# Reading mutations in a minibinder against BaeR

The target, the transcriptional regulatory protein BaeR from Lachnospiraceae (possibly a single domain of it): MVGKSECTVTPTEFRLLKILAENKGKLLTYDVLLEQLWDCNGQFVDKHTLAVNINRLRKKIEDAEHKYISNVYGMGYQWVG

The starting binder, a 71-residue minibinder: SPMEIVIEILYQQLKNGGSVSWMSEKELENMIRELTAALNDSKTSPKMKKMSRSLRRYLKKELAELRRRQQ

Co-folded model of the target and the binder:
């Protein structure tokens, strides 16, 4: 029997999505993103956890024809979509 | 628009049985504001307006419930 719940975004993923989308075209540095997520979550978020959440978000919203989030290596992330 | 992608994702999550109980009062208020803006924008497609209306109705109920629990 195949029953499949759909992919849903977690609170952290949604907050990332919204922050990036609201700032389309602007490079959001790691520090800016971490500060925003720390305030929203009430828990410490580090650069590794940020990367994990970005990758999970990208898998849920992007495909070969729709790329929205650019990694600016060493600096942060940007909504380019 | 980037905000329309946000709206669609949240709408789909709720349509499929997901929850927004994790959203703060501020986040609910902000999202309701964005949905109202989408509904008032003449360039918003009828499909997006239908999604926005439905989602806004749901979020307003959530916000009212959250405020009731805080009394």
């Amino acid at each position: 029997m195949v029953g499949k719940s759909e992919c849903t975004v977690t609170p952290t993923e949604f907050r990332l999505l919204k922050i990036l989308a609201e700032n389309k075209g602007k490079l959001l540095t790691y520090d800016v993103l971490l500060e925003q997520l720390w305030d929203c979550n009430g828990q410490f978020v580090d650069k590794h956890t940020l990367a994990v959440n970005i990758n999970r978000l990208r898998k849920k919203i992007e495909d070969a024809e729709h790329k929205y989030i650019s990694n600016v290596y060493g600096m942060g992330y940007q909504w380019v979509g | 628009s980037p905000m329309e992608i946000v709206i669609e994702i949240l709408y789909q999550q709720l349509k499929n049985g997901g929850s927004v109980s994790w959203m703060s009062e501020k986040e609910l208020e902000n999202m309701i504001r964005e949905l109202t803006a989408a509904l008032n924008d003449s360039k918003t497609s009828p499909k997006m307006k239908k999604m926005s209306r439905s989602l806004r109705r749901y979020l307003k109920k959530e916000l009212a419930e959250l405020r009731r629990r805080q009394q």

The site combines a largely hydrophobic surface (target V9, F14, L17, A21, I61, Y68 and W79), a charged helical face (R15, K18 and E22) and the target's N-terminal loop. The binder lays its first helix along the hydrophobic surface, rests W22 on target P11, F14 and R15, and faces the charges with its second helix.

All structures and binding changes here come from computation, not experiment. Every mutation is in the binder, and each mutant is compared with the reference, the best design so far.

## 1. What does I5→V/Q13→N do?

The mutant ranks better and becomes the reference. Both first-helix side chains shorten without losing their partners. V5 still sits against target Y68 and W79, while N13 keeps the contact with target T8 and the hydrogen bond to the V9 backbone. The fit may be snugger, but neither mutation can be credited alone.

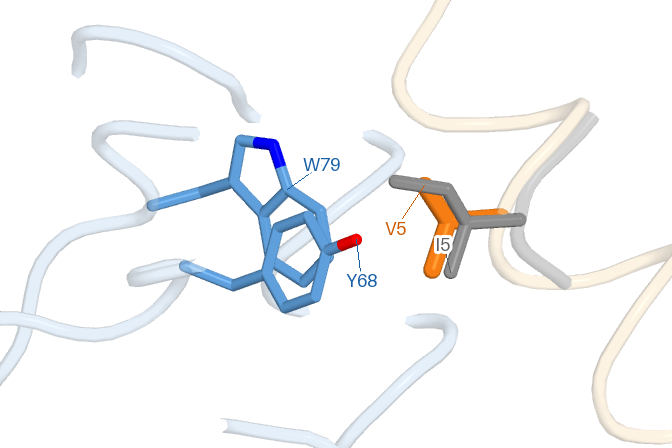
I5→V beside target Y68 and W79, with the old side chain gray, the new one orange and target residues blue. These views use one predicted model apiece and draw its polar contacts as dashes; the text follows the consensus of the predictions, so the two can differ.

## 2. How does P2→V/M3→N fare?

It is less likely to bind, by the model. At the start of the first helix, proline nestles against target A21, K24 and W79, whereas valine finds no lasting partner. N3 picks up target A21, apparently too little to compensate. Target K18 also trades its hydrogen bond with binder N30 for a salt bridge with E34.

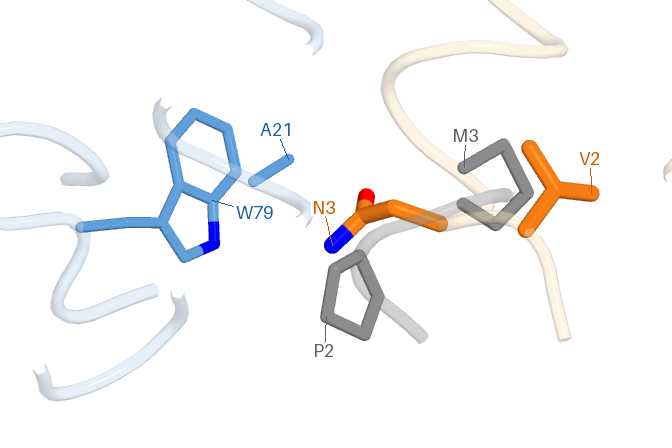
P2→V/M3→N near target A21 and W79, with the old binder overlaid on the new pose.

## 3. What happens with V6→Y/N16→V?

The predicted effect is negative. Tyrosine touches the same target residues as valine (F14, L17 and K18), and position 16 stays marginal. However, binder I9 loses target V9, and N30 loses its bond to target K18, suggesting that the bulky ring shifts the binder.

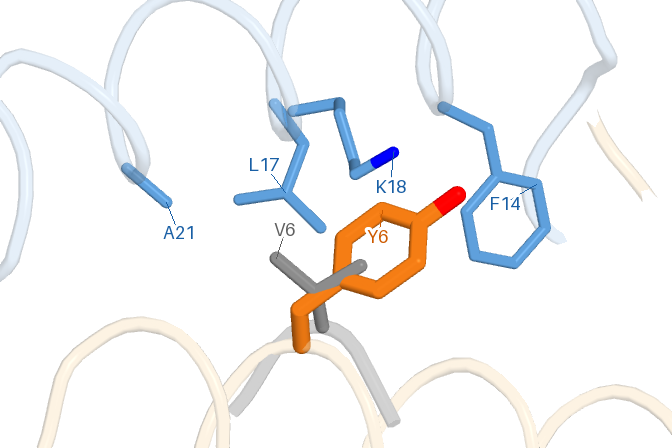
V6→Y among target F14, L17, K18 and A21.

## 4. What comes of E34→Y?

This mutant is predicted to bind more tightly and becomes the reference. On the second helix, glutamate sits close to the like charge of target E22. Tyrosine hydrogen-bonds to E22 instead and lies against both it and K18, probably turning repulsion into attraction.

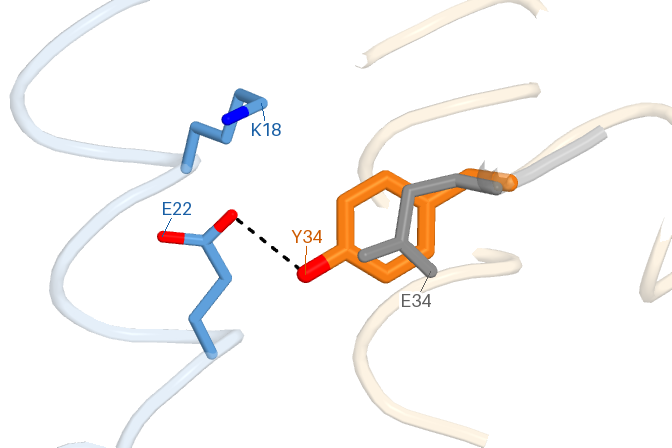
E34→Y beside target K18 and E22.

## 5. Does Q12→D/Y34→H change the picture?

It ranks about the same, so the reference stays. Q12 only grazes target V2, leaving little for aspartate to lose. Histidine gives up tyrosine's packing but keeps the hydrogen bond to target E22, hinting that an uncharged bonding partner matters more than ring size.

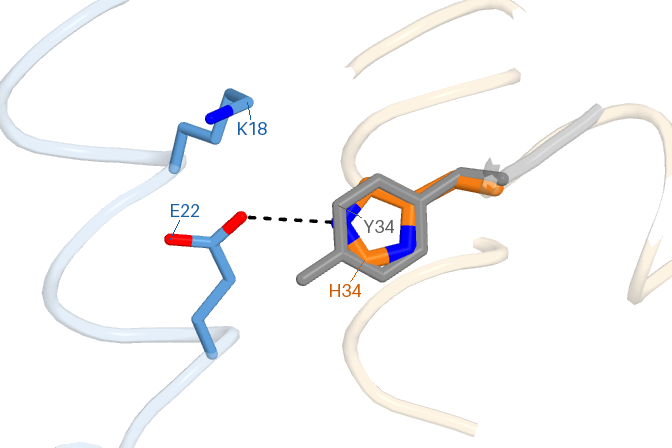
Y34→H beside target K18 and E22.

## 6. Where does V5→L/E27→W land?

It ranks far worse. Leucine keeps target Y68 and W79. On the second helix, tryptophan spreads over target F14, R15 and K18 but sacrifices glutamate's salt bridge to R15. The hydrogen bonds from binder W22 to R15 and Y34 to target E22 vanish too, so the added packing seems a poor trade.

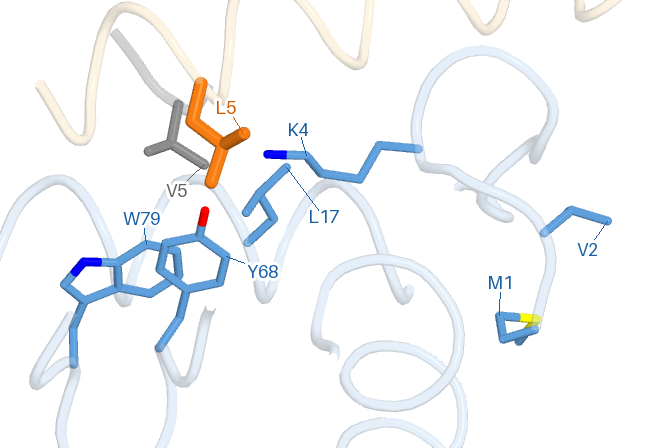
V5→L with target L17, Y68 and W79 among its surroundings.

## 7. What follows from N13→S/E27→H?

The mutant is much less likely to bind, by the model, and its position on the target is uncertain. Serine may be too short to reach the target V9 backbone, and histidine lacks the negative charge that pairs with target R15. Either could be responsible.

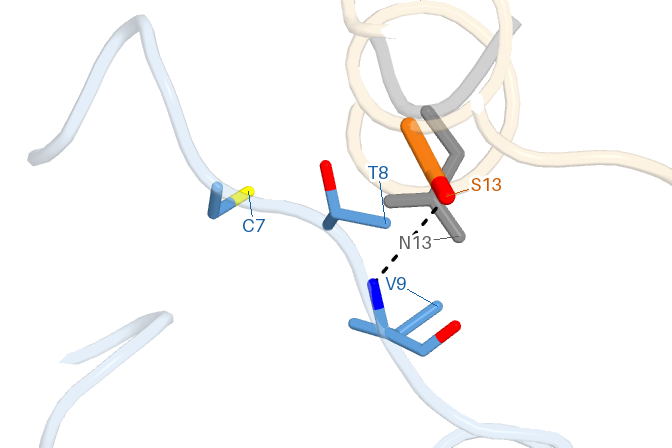
N13→S near target C7, T8 and V9.

## 8. How about P2→D/V6→E?

It underperforms badly in silico, with no reliable bound structure. Both mutations put acids where nonpolar side chains pack, P2 against target A21 and W79, and V6 against F14 and L17. Burying charge there is probably costly.

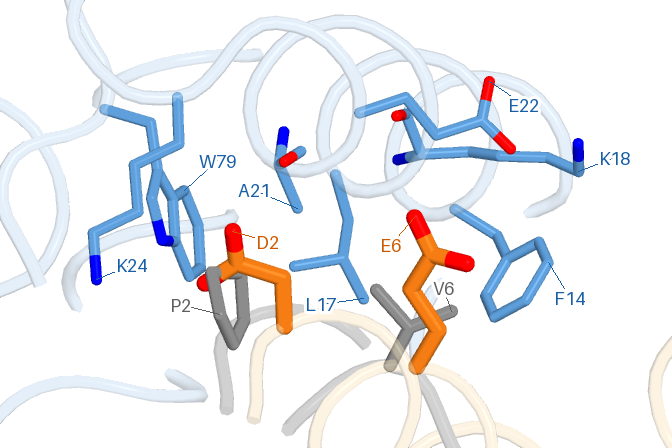
P2→D/V6→E near target F14, L17, A21 and W79.

## 9. What does Q12→N do alone?

The predicted effect is neutral, and the mutation is not kept. The shorter amide loses a glancing touch with target V2 and forms no stable replacement.

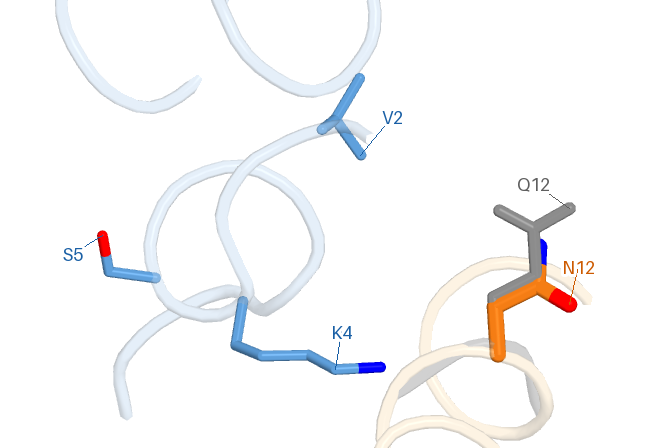
Q12→N near target V2, K4 and S5.

## 10. How does V5→M/N30→K compare?

It is predicted to bind much more weakly. Methionine retains target Y68 and W79, though binder I9 slips off target I61. On the second helix, N30's hydrogen bond to target K18 gives way to a like-charge encounter, despite a new salt bridge to target E22. Crowding, repulsion or both may be the cause.

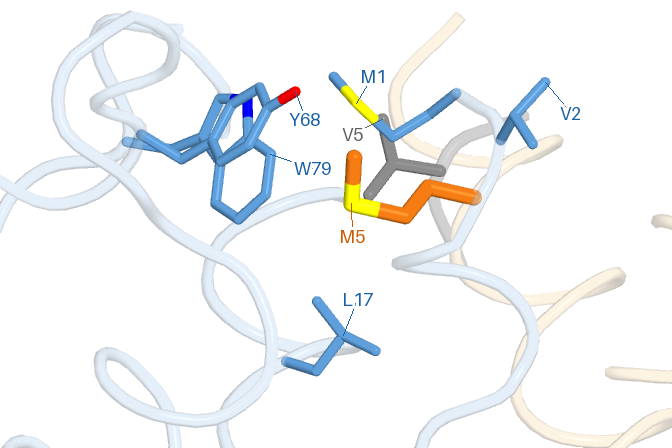
V5→M with target L17, Y68 and W79 among its surroundings.

## 11. What is the effect of N13→P?

The predicted effect is strongly negative, and no trustworthy placement emerges. Proline has no side-chain amide to bond with the target V9 backbone. It also tends to disrupt helices, so the damage may extend beyond one bond.

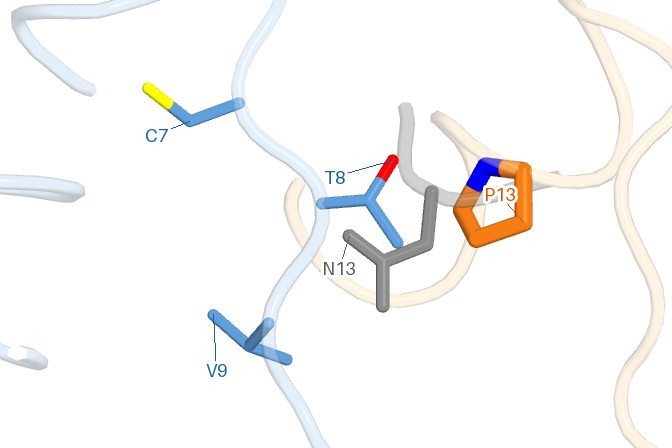
N13→P near target C7, T8 and V9.

## 12. Where does E27→W/Y34→H rank?

It ranks far below the reference. Histidine still bonds to target E22, while tryptophan again replaces the R15 salt bridge with packing on target F14, R15 and K18. Since Y34→H appears tolerated in mutant 5, E27→W is the likelier cause.

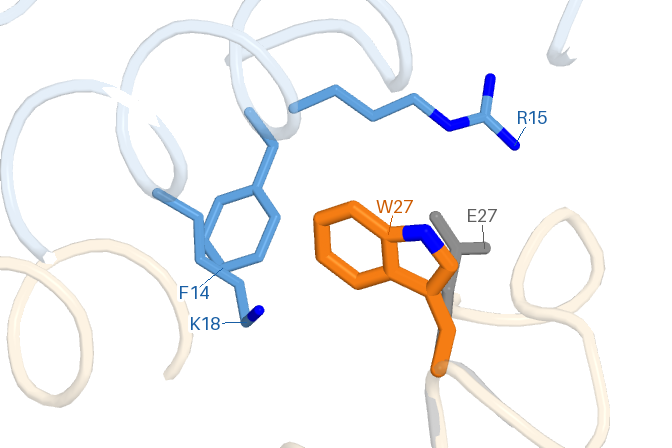
E27→W beside target F14, R15 and K18.

## 13. What happens with Q12→N/G18→E?

The mutant outperforms the reference in silico and replaces it. N12 now hydrogen-bonds to the backbone of target S5 and C7. In the loop after the first helix, binder E18 rests on target T8, where glycine has no lasting contact. Q12→N alone is neutral, so the gain seems to need G18→E, perhaps because it helps align N12 with the target's loop.

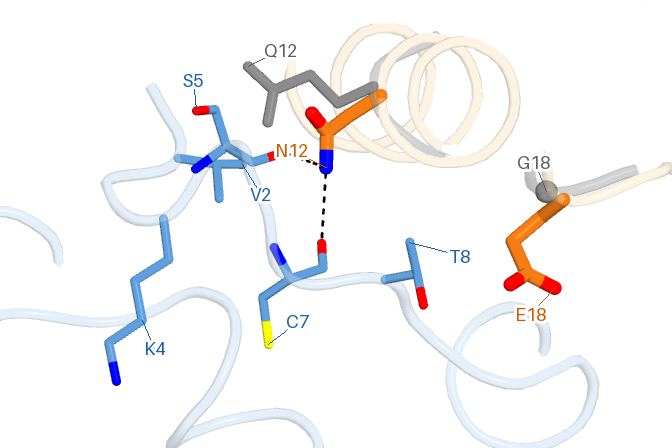
Q12→N/G18→E along target V2, K4, S5, C7 and T8.

## 14. What comes of P2→A/N30→E?

Predicted binding is essentially unchanged, and the reference stands. Alanine preserves proline's contacts with target A21, K24 and W79. E30 forms a salt bridge with target K18 but approaches the like charge of E22, and binder Y34 loses its packing on K18. These effects may cancel.

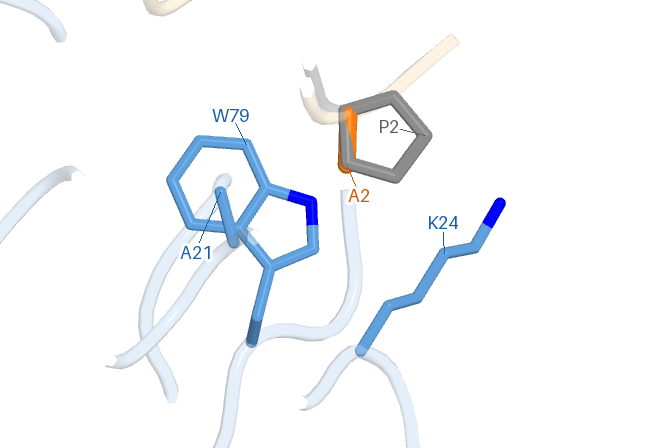
P2→A beside target A21, K24 and W79.

## 15. How does V6→I/E27→D fare?

Although both mutations are conservative, the mutant ranks far worse and has no dependable docked structure. Isoleucine may crowd target F14 and L17, or the shorter aspartate may fall short of target R15. The pair cannot tell us which.

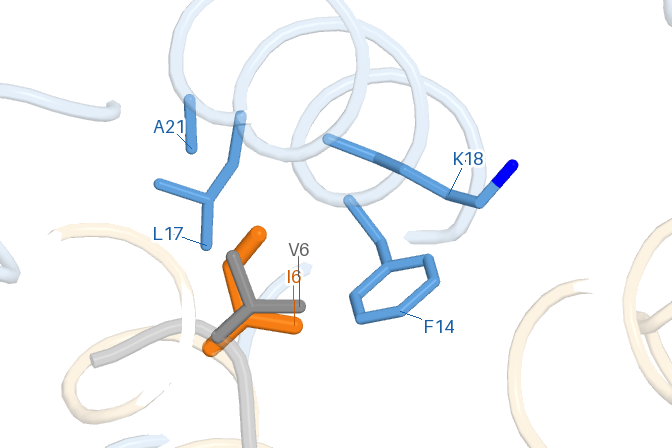
V6→I among target F14, L17, K18 and A21.

## 16. Does K26→R/N30→E make a difference?

It performs about as well as the reference in silico and is not kept. Neither lysine nor arginine at second-helix position 26 engages the target consistently. E30 repeats its compromise, attracted by target K18 and repelled by E22.

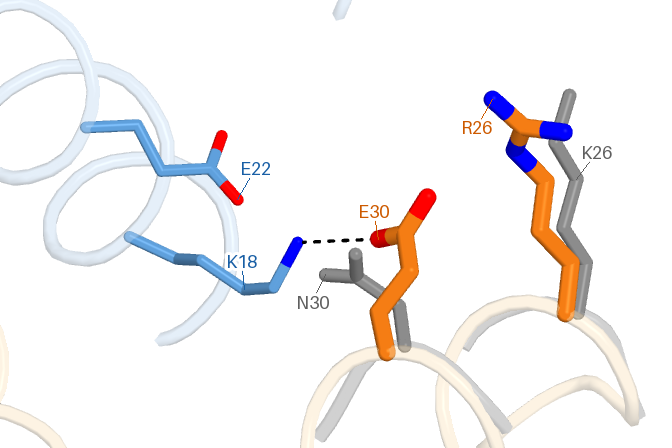
K26→R/N30→E, with target K18 and E22 drawn.

## 17. What about E8→R/Q70→N?

The ranking barely moves, so the reference remains. First-helix position 8 merely brushes target M1 and V2 before, and Y68 after. Position 70, on the third helix, has no stable target contact. Both appear peripheral.

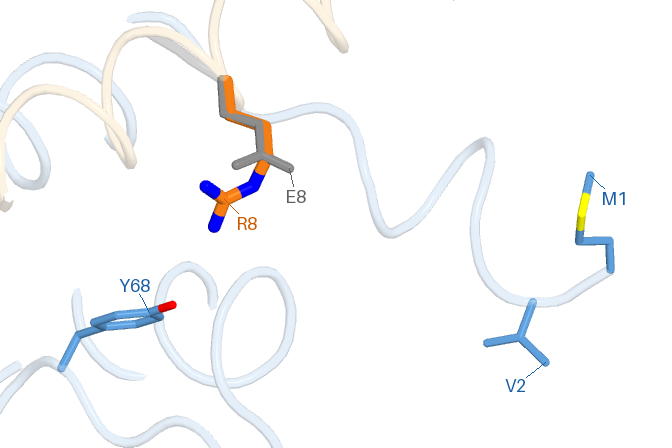
E8→R near target M1, V2 and Y68.

## 18. What follows from P2→Y/V5→L?

The mutant is predicted to bind far more weakly, and its placement is unresolved. Both mutations enlarge side chains that meet target W79, which may prevent the start of the first helix from seating.

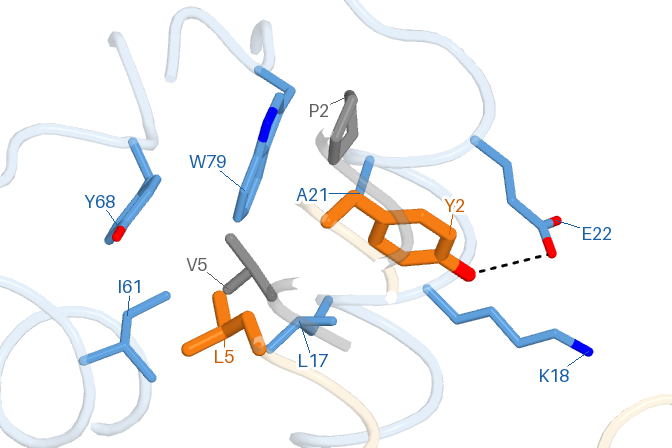
P2→Y/V5→L near target L17, A21, Y68 and W79.

## 19. What does P2→A do alone?

It ranks level with the reference and is not adopted. Alanine again holds target A21, K24 and W79, and binder M3 gains contact with target E22. Proline's ring appears dispensable here.

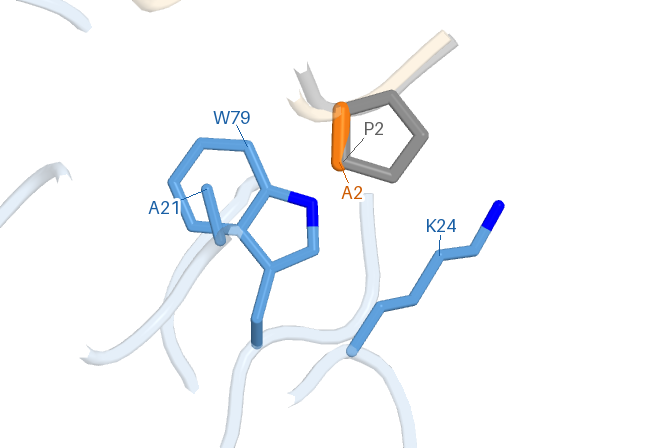
P2→A beside target A21, K24 and W79.

## What this target wants from a binder

The best design is mutant 13, which carries I5→V/Q12→N/Q13→N/G18→E/E34→Y. It ranks far better than the start, and its interface is predicted with confidence.

Its sequence: SPMEVVIEILYNNLKNGESVSWMSEKELENMIRYLTAALNDSKTSPKMKKMSRSLRRYLKKELAELRRRQQ

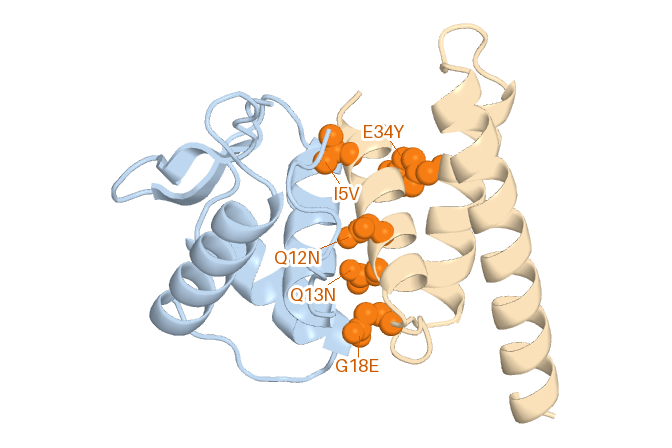
The final complex, with the target pale blue, the binder pale orange and side chains that differ from the start as orange spheres.

On the binder's first helix, the predictions favor compact nonpolar side chains: proline or alanine at 2, and valine at 5 and 6, facing target A21, Y68, W79, F14 and L17. Mutants with bulkier or acidic residues there rank worse, though each carries a second mutation. Binder I9, L10 and W22 complete the hydrophobic contact but are never varied.

Along the target's N-terminal loop, the predictions favor asparagines that bond to backbone: binder N13 to V9, and N12 to S5 and C7 when accompanied by binder E18. The unmutated N16 also reaches the S5 backbone in the final model. Proline at 13 is best avoided.

On the second helix, they favor glutamate at 27 for target R15, as every mutant replacing it ranks far worse. Position 30 accepts asparagine or glutamate opposite target K18, while lysine is suspect. At 34, the predictions favor tyrosine, or apparently histidine, to hydrogen-bond with target E22, and disfavor an acid that would repel it.